The site on this target, a CASTOR ACT domain-containing protein, posed a mixed chemical problem. Its strands and loops placed nonpolar side chains beside charged groups and exposed backbone, so a binder had to cover greasy surface while compensating any polar atoms it cut off from water.

Target sequence: MARMTLAVHSQLYSIHSFSPDASIAAEIFQQDMFFVGKTKDELSVVVPAELNLDSLEEESNWRCIEVIGPLGFSMTGILASVSGALADADISIFAISTFDTDYILVKRDKLSKAIIALKKKNYQITEY

Starting binder, a 112-residue nanobody: EVQLVESGGGLVQAGGSLRLSCVASGISISYRIMAWYRQPPGNERDWVATIRGGSTIYADSVKGRFTVSRDNAKNTLYLQMNSLEPEDTATYYCWDNRENIWGQGTLVTVSS

Predicted complex (target, then binder):
Amino acid sequence: MARMTLAVHSQLYSIHSFSPDASIAAEIFQQDMFFVGKTKDELSVVVPAELNLDSLEEESNWRCIEVIGPLGFSMTGILASVSGALADADISIFAISTFDTDYILVKRDKLSKAIIALKKKNYQITEY
Amino acid sequence: EVQLVESGGGLVQAGGSLRLSCVASGISISYRIMAWYRQPPGNERDWVATIRGGSTIYADSVKGRFTVSRDNAKNTLYLQMNSLEPEDTATYYCWDNRENIWGQGTLVTVSS
Repeated sequence: MARMTLAVHSQLYSIHSFSPDASIAAEIFQQDMFFVGKTKDELSVVVPAELNLDSLEEESNWRCIEVIGPLGFSMTGILASVSGALADADISIFAISTFDTDYILVKRDKLSKAIIALKKKNYQITEY
Repeated sequence: EVQLVESGGGLVQAGGSLRLSCVASGISISYRIMAWYRQPPGNERDWVATIRGGSTIYADSVKGRFTVSRDNAKNTLYLQMNSLEPEDTATYYCWDNRENIWGQGTLVTVSS
């Protein structure tokens, strides 16, 4: 059976909070990776740290861990397993699921600890 | 209906090169996340490389030696393997993310 592989992105990311009525800046769509979550109560945007946005609040200094695979089977609980390993190590996360995969953000200063914790759970870790 | 068929494996001396092919049917490989894995004798199946859109990522053990590419017109994924080492001996599998489907594998043996 194949080991689950996770890839660490080299960039820093920021998580921004906007009012739910805010417009999404066109500049965001030019980024290679960004995430937007909108509800009736909030607009949340994840972008590379170098992108400056006029947001209500910002949480800086995140690194991104991406699930490479294998995915998509009845491998339900992949995100739960990864987040559980990090929780066991007292590492807070910001998790994002897309059509193809999951992305897990951890604070930059926790990345080394996160990698150790994940390797102990038999995850293969690679870098972008 | 969806099928992946690997080929191009064989016996090669250390330092040599091989190109593996994975022909897909029942899906278009364009823009899909696809990957190569390998299973050394007596070991687990390990990740080698992934391609998605125009980007690629490699396991540390193969960086600089292996290259993944695809030919959308032939619906074929390739793994170019250079500077082969005995540790690269394995059955190589092609994988499609969306369908979570594997090929049958192709054996690569690298002799010292």

Residues are numbered sequentially along each chain, not by an antibody scheme. At the start, the binder's framework and CDR2 lay across target strand residues including I68 and T126, while CDR1 and CDR3 met the target loops around P70 and D100. Everything said here about structure and binding comes from computational prediction rather than measurement. Each candidate carried one replacement and was compared with the reference, the best design up to that point.

## Candidate 1: N100→D

The binder's N100, in CDR3, rested against target G72. Here N100→D kept predicted binding steady, and the starting design remained the reference. Aspartate touched the same glycine, suggesting that this contact tolerated a negative charge.

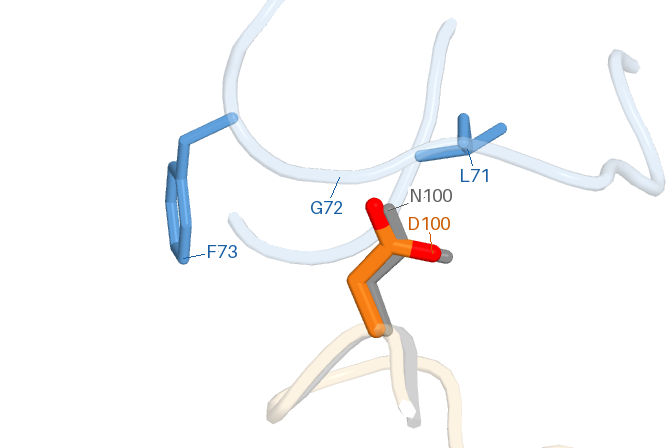
Binder N100→D beside target L71, G72 and F73, with the old side chain gray, the new one orange and target residues blue. Only one of the repeated predictions is pictured each time, with dashes for its possible hydrogen bonds; the text counts only contacts that most of the models share.

## Candidate 2: Y58→A

In CDR2, Y58 made a backbone hydrogen bond to target T126. The computed verdict on Y58→A was neutral for binding, so tyrosine stayed. Alanine only grazed T126, which implied that neither the ring nor that bond contributed much.

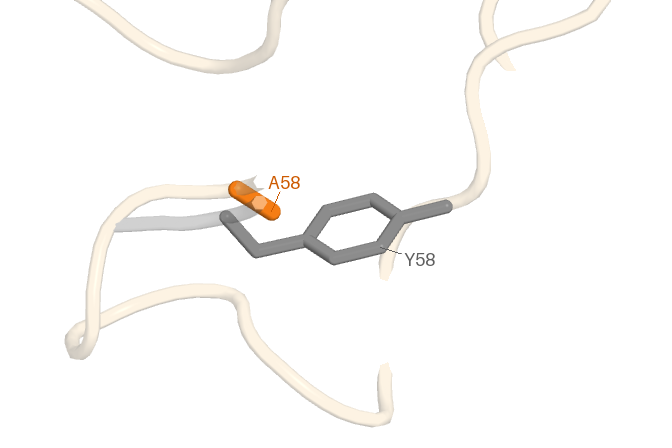
Binder Y58→A, with no target residue near enough to draw.

## Candidate 3: I33→M

The CDR1 residue I33 leaned on target D100. Relative to the reference, I33→M strengthened the modelled association, and it was carried forward.

Methionine reached target I68 as well as D100. Elsewhere, binder N97 gained a hydrogen bond to the backbone of target D100, while binder D46 lost its salt bridge to target R3 and binder Y58 its bond to target T126. The longer, unbranched side chain probably helped by covering nonpolar surface that isoleucine had missed.

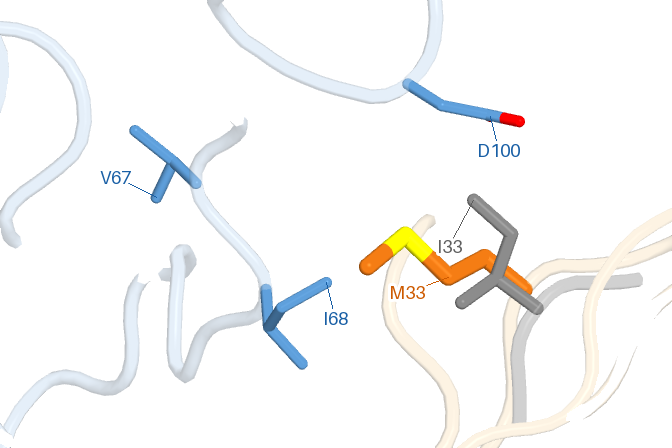
Binder I33→M with target V67, I68 and D100.

## Candidate 4: Y58→R

Binder Y58 now only brushed target T126. Once Y58→R was in the sequence, predicted affinity was essentially unchanged, and the reference stood. Arginine made the same faint contact and found no partner for its charge.

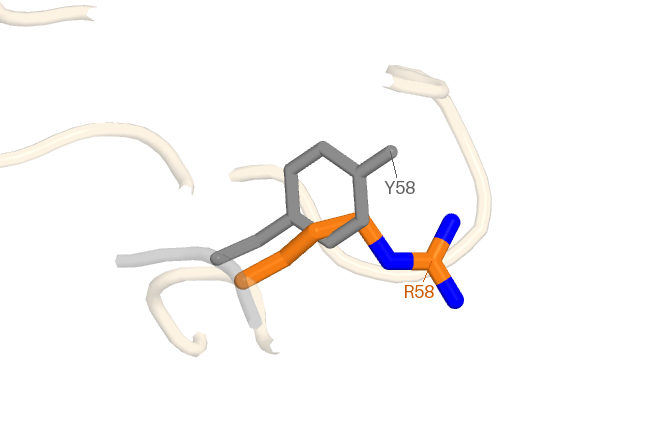
Binder Y58→R, with no target residue in drawing range.

## Candidate 5: N100→D

Binder N100, still against target G72, was replaced again, this time with M33 present. The predicted outcome of N100→D for target engagement was no real change, and it was not kept. Aspartate exchanged the glycine contact for a hydrogen bond to target S74, apparently an even trade.

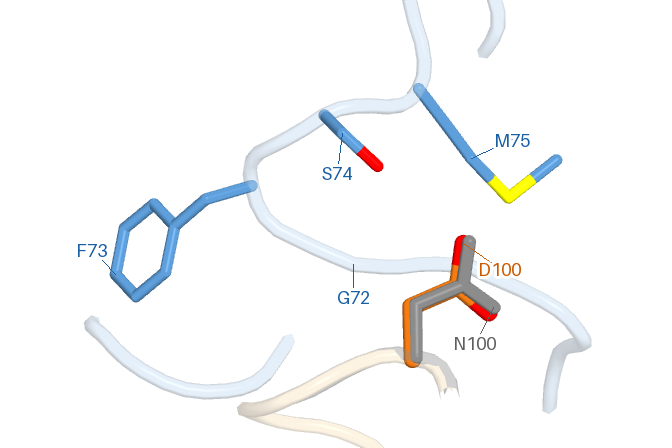
Binder N100→D near target G72, F73, S74 and M75.

## Candidate 6: N97→V

In CDR3, N97 was hydrogen-bonded to the backbone of target D100. Predicted binding by the N97→V candidate trailed that of the reference, so asparagine stayed. Valine lay against target L71, but the bond was gone. A branched hydrocarbon seemed a poor substitute for an amide next to polar backbone.

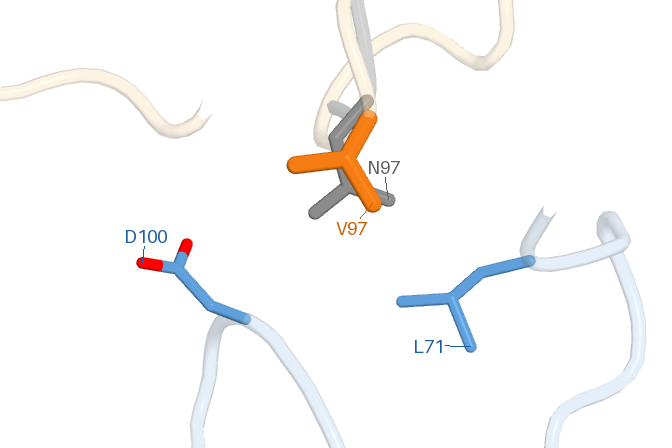
Binder N97→V with target L71 and D100.

## Candidate 7: R98→H

The neighbouring binder residue, R98, lay against target F99. Here R98→H left computed binding about level and was not adopted. Histidine also met F99, so that contact did not appear to need arginine's length.

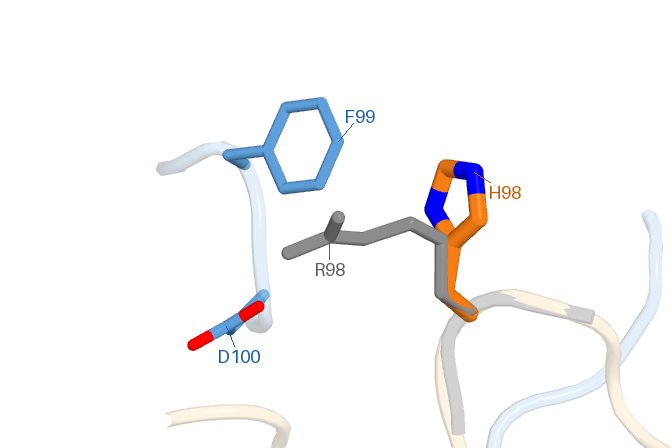
Binder R98→H beside target F99 and D100.

## Candidate 8: N97→H

N97→H put a polar ring in place of the binder amide that bonded to the backbone of target D100. The replacement was predicted to destabilize binding and was dropped.

Histidine kept that hydrogen bond and pressed against target L71 and D100, so the contacts alone did not explain the loss. Its bulkier ring may have fitted less comfortably.

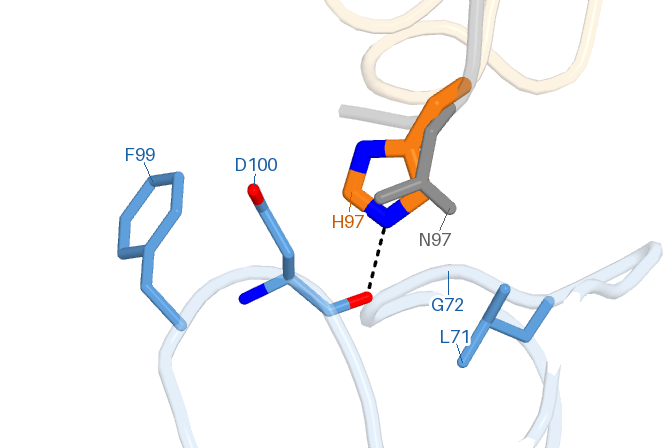
Binder N97→H among target L71, G72, F99 and D100.

## Candidate 9: R52→H

R52, in CDR2, formed salt bridges with target E66 and D100 and a hydrogen bond to target Y103. Relative to the reference, R52→H strengthened the predicted association, and this candidate became the new reference.

Histidine gave up E66 and Y103 but sat against target D100 and hydrogen-bonded to it. Binder R98 gained a salt bridge to that aspartate as binder M33 lost touch with it, and binder N100 reached target M75. The compact ring plausibly allowed a better arrangement around the aspartate. Salt bridges carry a cost in displaced water, so giving some up need not be harmful.

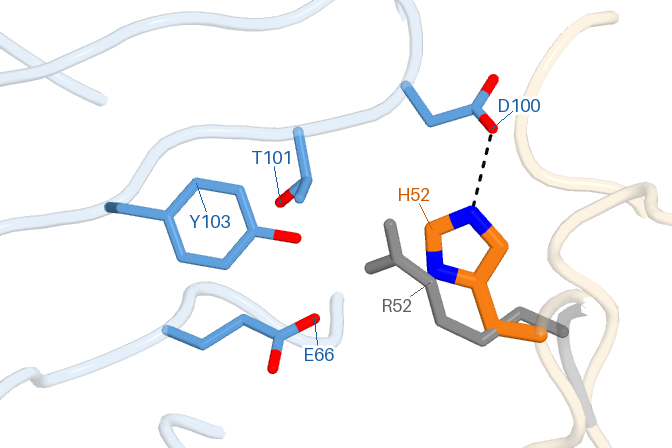
Binder R52→H with target E66, D100, T101 and Y103.

## Candidate 10: R98→F

Binder R98 now combined its contact on target F99 with the salt bridge to target D100. Once R98→F was in place, expected affinity was lower, and arginine was retained.

Phenylalanine met target F73 and F99 but could not pair with the aspartate, and binder N100 left target M75. The lost charge pair was the likely cause. Histidine had been tolerated here before that pair existed, a reminder that a position's needs can depend on its neighbours.

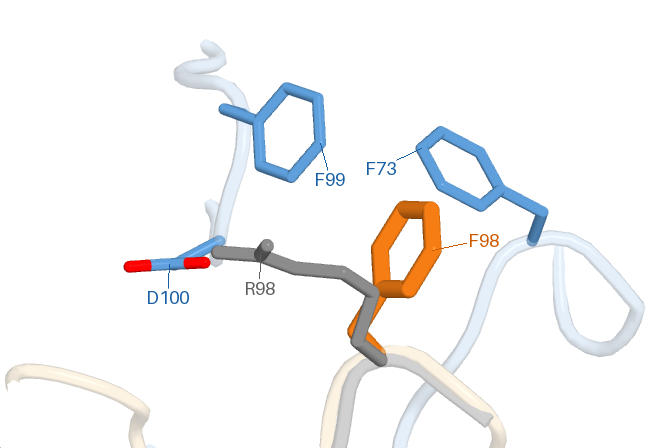
Binder R98→F near target F73, F99 and D100.

## Candidate 11: Y58→T

Binder Y58 still made only glancing contact with target T126. The modelled outcome of Y58→T for engagement was no appreciable change, and the reference held. Threonine was equally peripheral. Binder M33 picked up target T101, while binder T50 and N100 lost target I68 and M75, respectively, with no evident net effect.

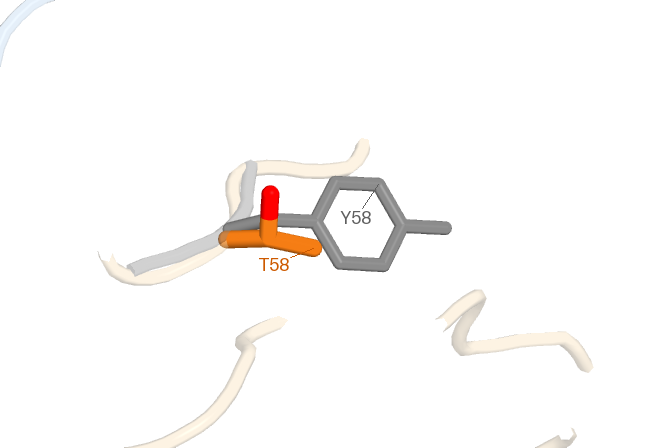
Binder Y58→T, with no target residue close enough to show.

## Candidate 12: T50→A

The CDR2 residue T50 sat against target I68. Computed binding by the T50→A candidate resembled that of the reference, so threonine stayed.

Alanine scarcely reached I68. Binder I57 gained contacts with target A7 and E127, while binder R45 lost target A2 and binder N100 lost target M75. Either these shifts balanced out or the threonine contact mattered little.

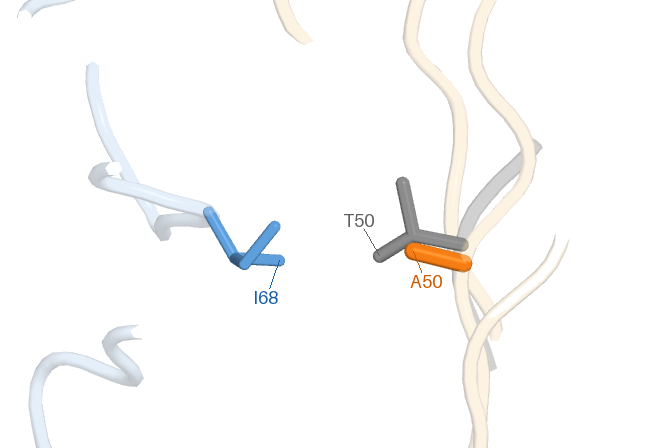
Binder T50→A beside target I68.

## Candidate 13: W95→Y

W95, in CDR3, covered target P70 and L71. Here W95→Y raised predicted binding and joined the reference.

Tyrosine kept a ring on the proline and added a hydrogen bond to the backbone of target L71. Binder N97 switched its bond from the backbone of target D100 to that of target I68, binder M33 gained target T101, and binder N100 lost target M75. Aromatic faces pair well with proline, and tyrosine probably benefited from combining such a face with a well-placed hydroxyl.

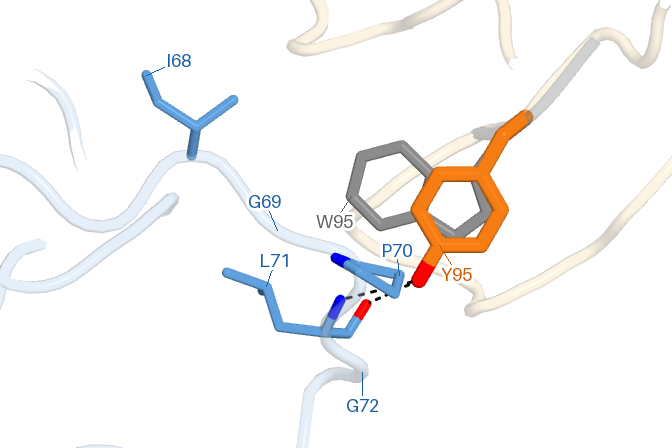
Binder W95→Y along target I68, G69, P70, L71 and G72.

## Candidate 14: Y95→R

Y95→R replaced the binder ring that touched target P70 and bonded to the backbone of target L71. The computed verdict was destabilizing, and tyrosine remained.

Arginine reproduced both contacts. Binder R98 gained target F73 and binder N100 bonded to target S74, but binder M33 lost target T101 and binder W102 lost target P70. A flexible, charged chain presumably covered the proline less well than an aromatic ring.

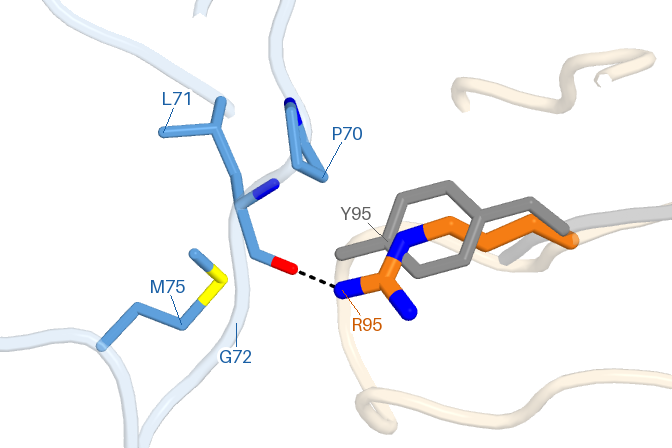
Binder Y95→R with target P70, L71, G72 and M75.

## Candidate 15: Y58→K

Binder Y58 continued to skim target T126. Relative to the reference, Y58→K did not noticeably alter the modelled association and was set aside. Lysine hardly engaged T126 either, consistent with a side chain lying outside the working interface.

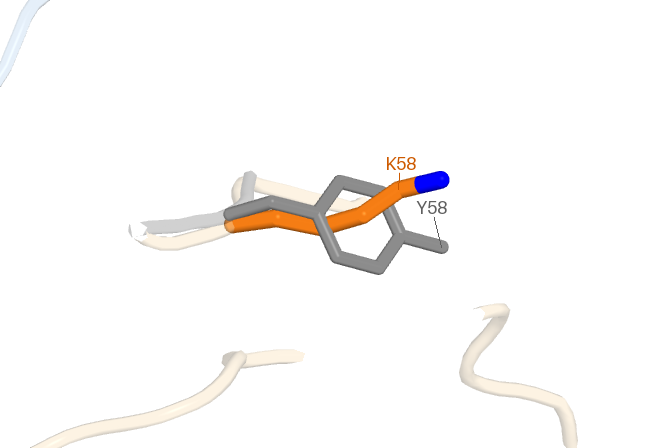
Binder Y58→K, with no target residue near enough to appear.

## Candidate 16: Y95→D

Y95→D put a short acid where the binder's tyrosine met target P70 and the backbone of target L71. With this replacement in the sequence, predicted affinity was far lower, and it was rejected. Aspartate held no stable contact with the target. Unlike arginine, it probably lacked the reach to make up even partly for the missing ring.

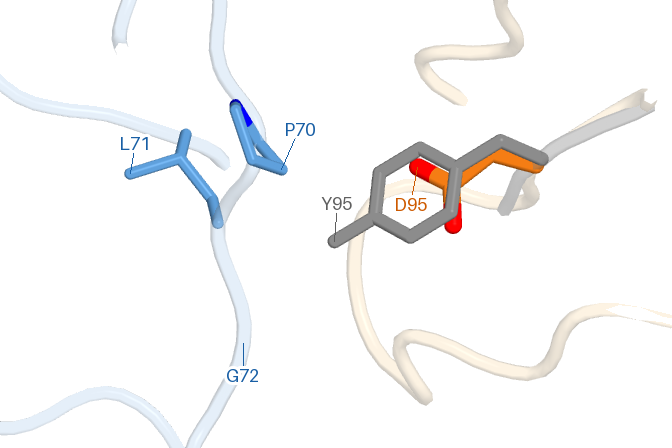
Binder Y95→D near target P70, L71 and G72.

## Candidate 17: I57→L

I57, in CDR2, rested on target T126 and Y128. The predicted outcome of I57→L for engagement was no clear change, so isoleucine stayed. Leucine kept both contacts and added target I68, suggesting that either hydrocarbon shape sufficed.

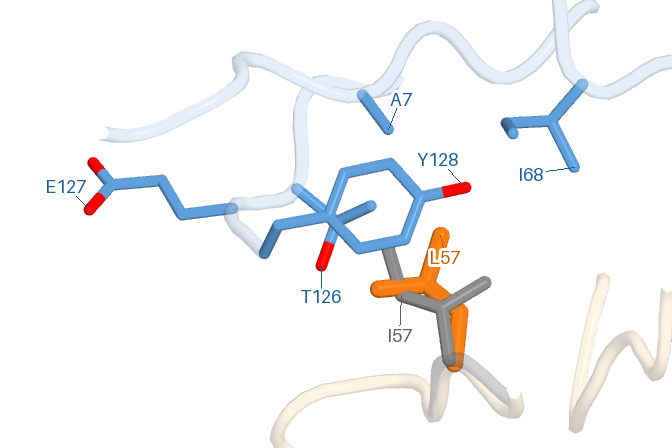
Binder I57→L among target A7, I68, T126, E127 and Y128.

## Candidate 18: N97→L

Binder N97 now bonded to the backbone of target I68 and touched target L71. Modelled binding by the N97→L candidate fell behind that of the reference, and asparagine was kept.

Leucine preserved the L71 contact but lost the bond, and a new one from binder Y37 to the backbone of target G69 did not compensate. Together with valine and histidine, this pointed to a need for both polarity and compact shape.

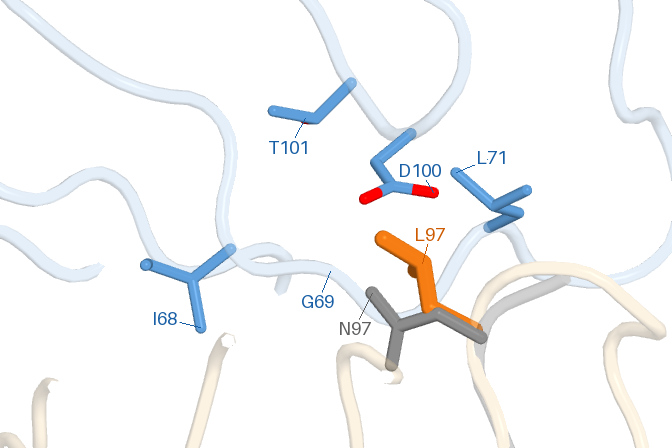
Binder N97→L with target I68, G69, L71, D100 and T101.

## The resulting design

The best design overall was candidate 13, which combined I33→M, R52→H and W95→Y. It was predicted to bind far better than the starting nanobody, and its interface was modelled with confidence.

Final sequence: EVQLVESGGGLVQAGGSLRLSCVASGISISYRMMAWYRQPPGNERDWVATIHGGSTIYADSVKGRFTVSRDNAKNTLYLQMNSLEPEDTATYYCYDNRENIWGQGTLVTVSS

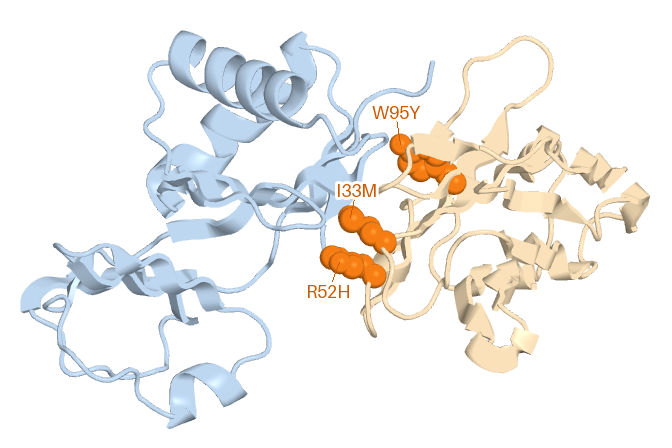
The whole final complex, with the target pale blue, the binder pale orange and the replaced side chains M33, H52 and Y95 as orange spheres.

## What this target wants from a binder

Along the target's I68 to L71 stretch, the predictions favored nonpolar cover combined with hydrogen bonds to the backbone. That meant an aromatic ring with a hydroxyl at binder position 95, a small amide at 97 and a flexible nonpolar chain at 33. Around target D100, they favored a compact hydrogen-bonding histidine at binder position 52, with arginine at 98 supplying the positive charge. The binder's framework aromatics Y37, W47 and W102 also lined the interface, but their importance was not tested.

The predictions argued against charged residues at binder position 95, especially aspartate, against hydrocarbons or a bulkier ring at 97, and against phenylalanine at 98 once the salt bridge had formed. Binder positions 50, 57, 58 and 100 tolerated the replacements tried but offered no predicted gain, even where a new contact appeared.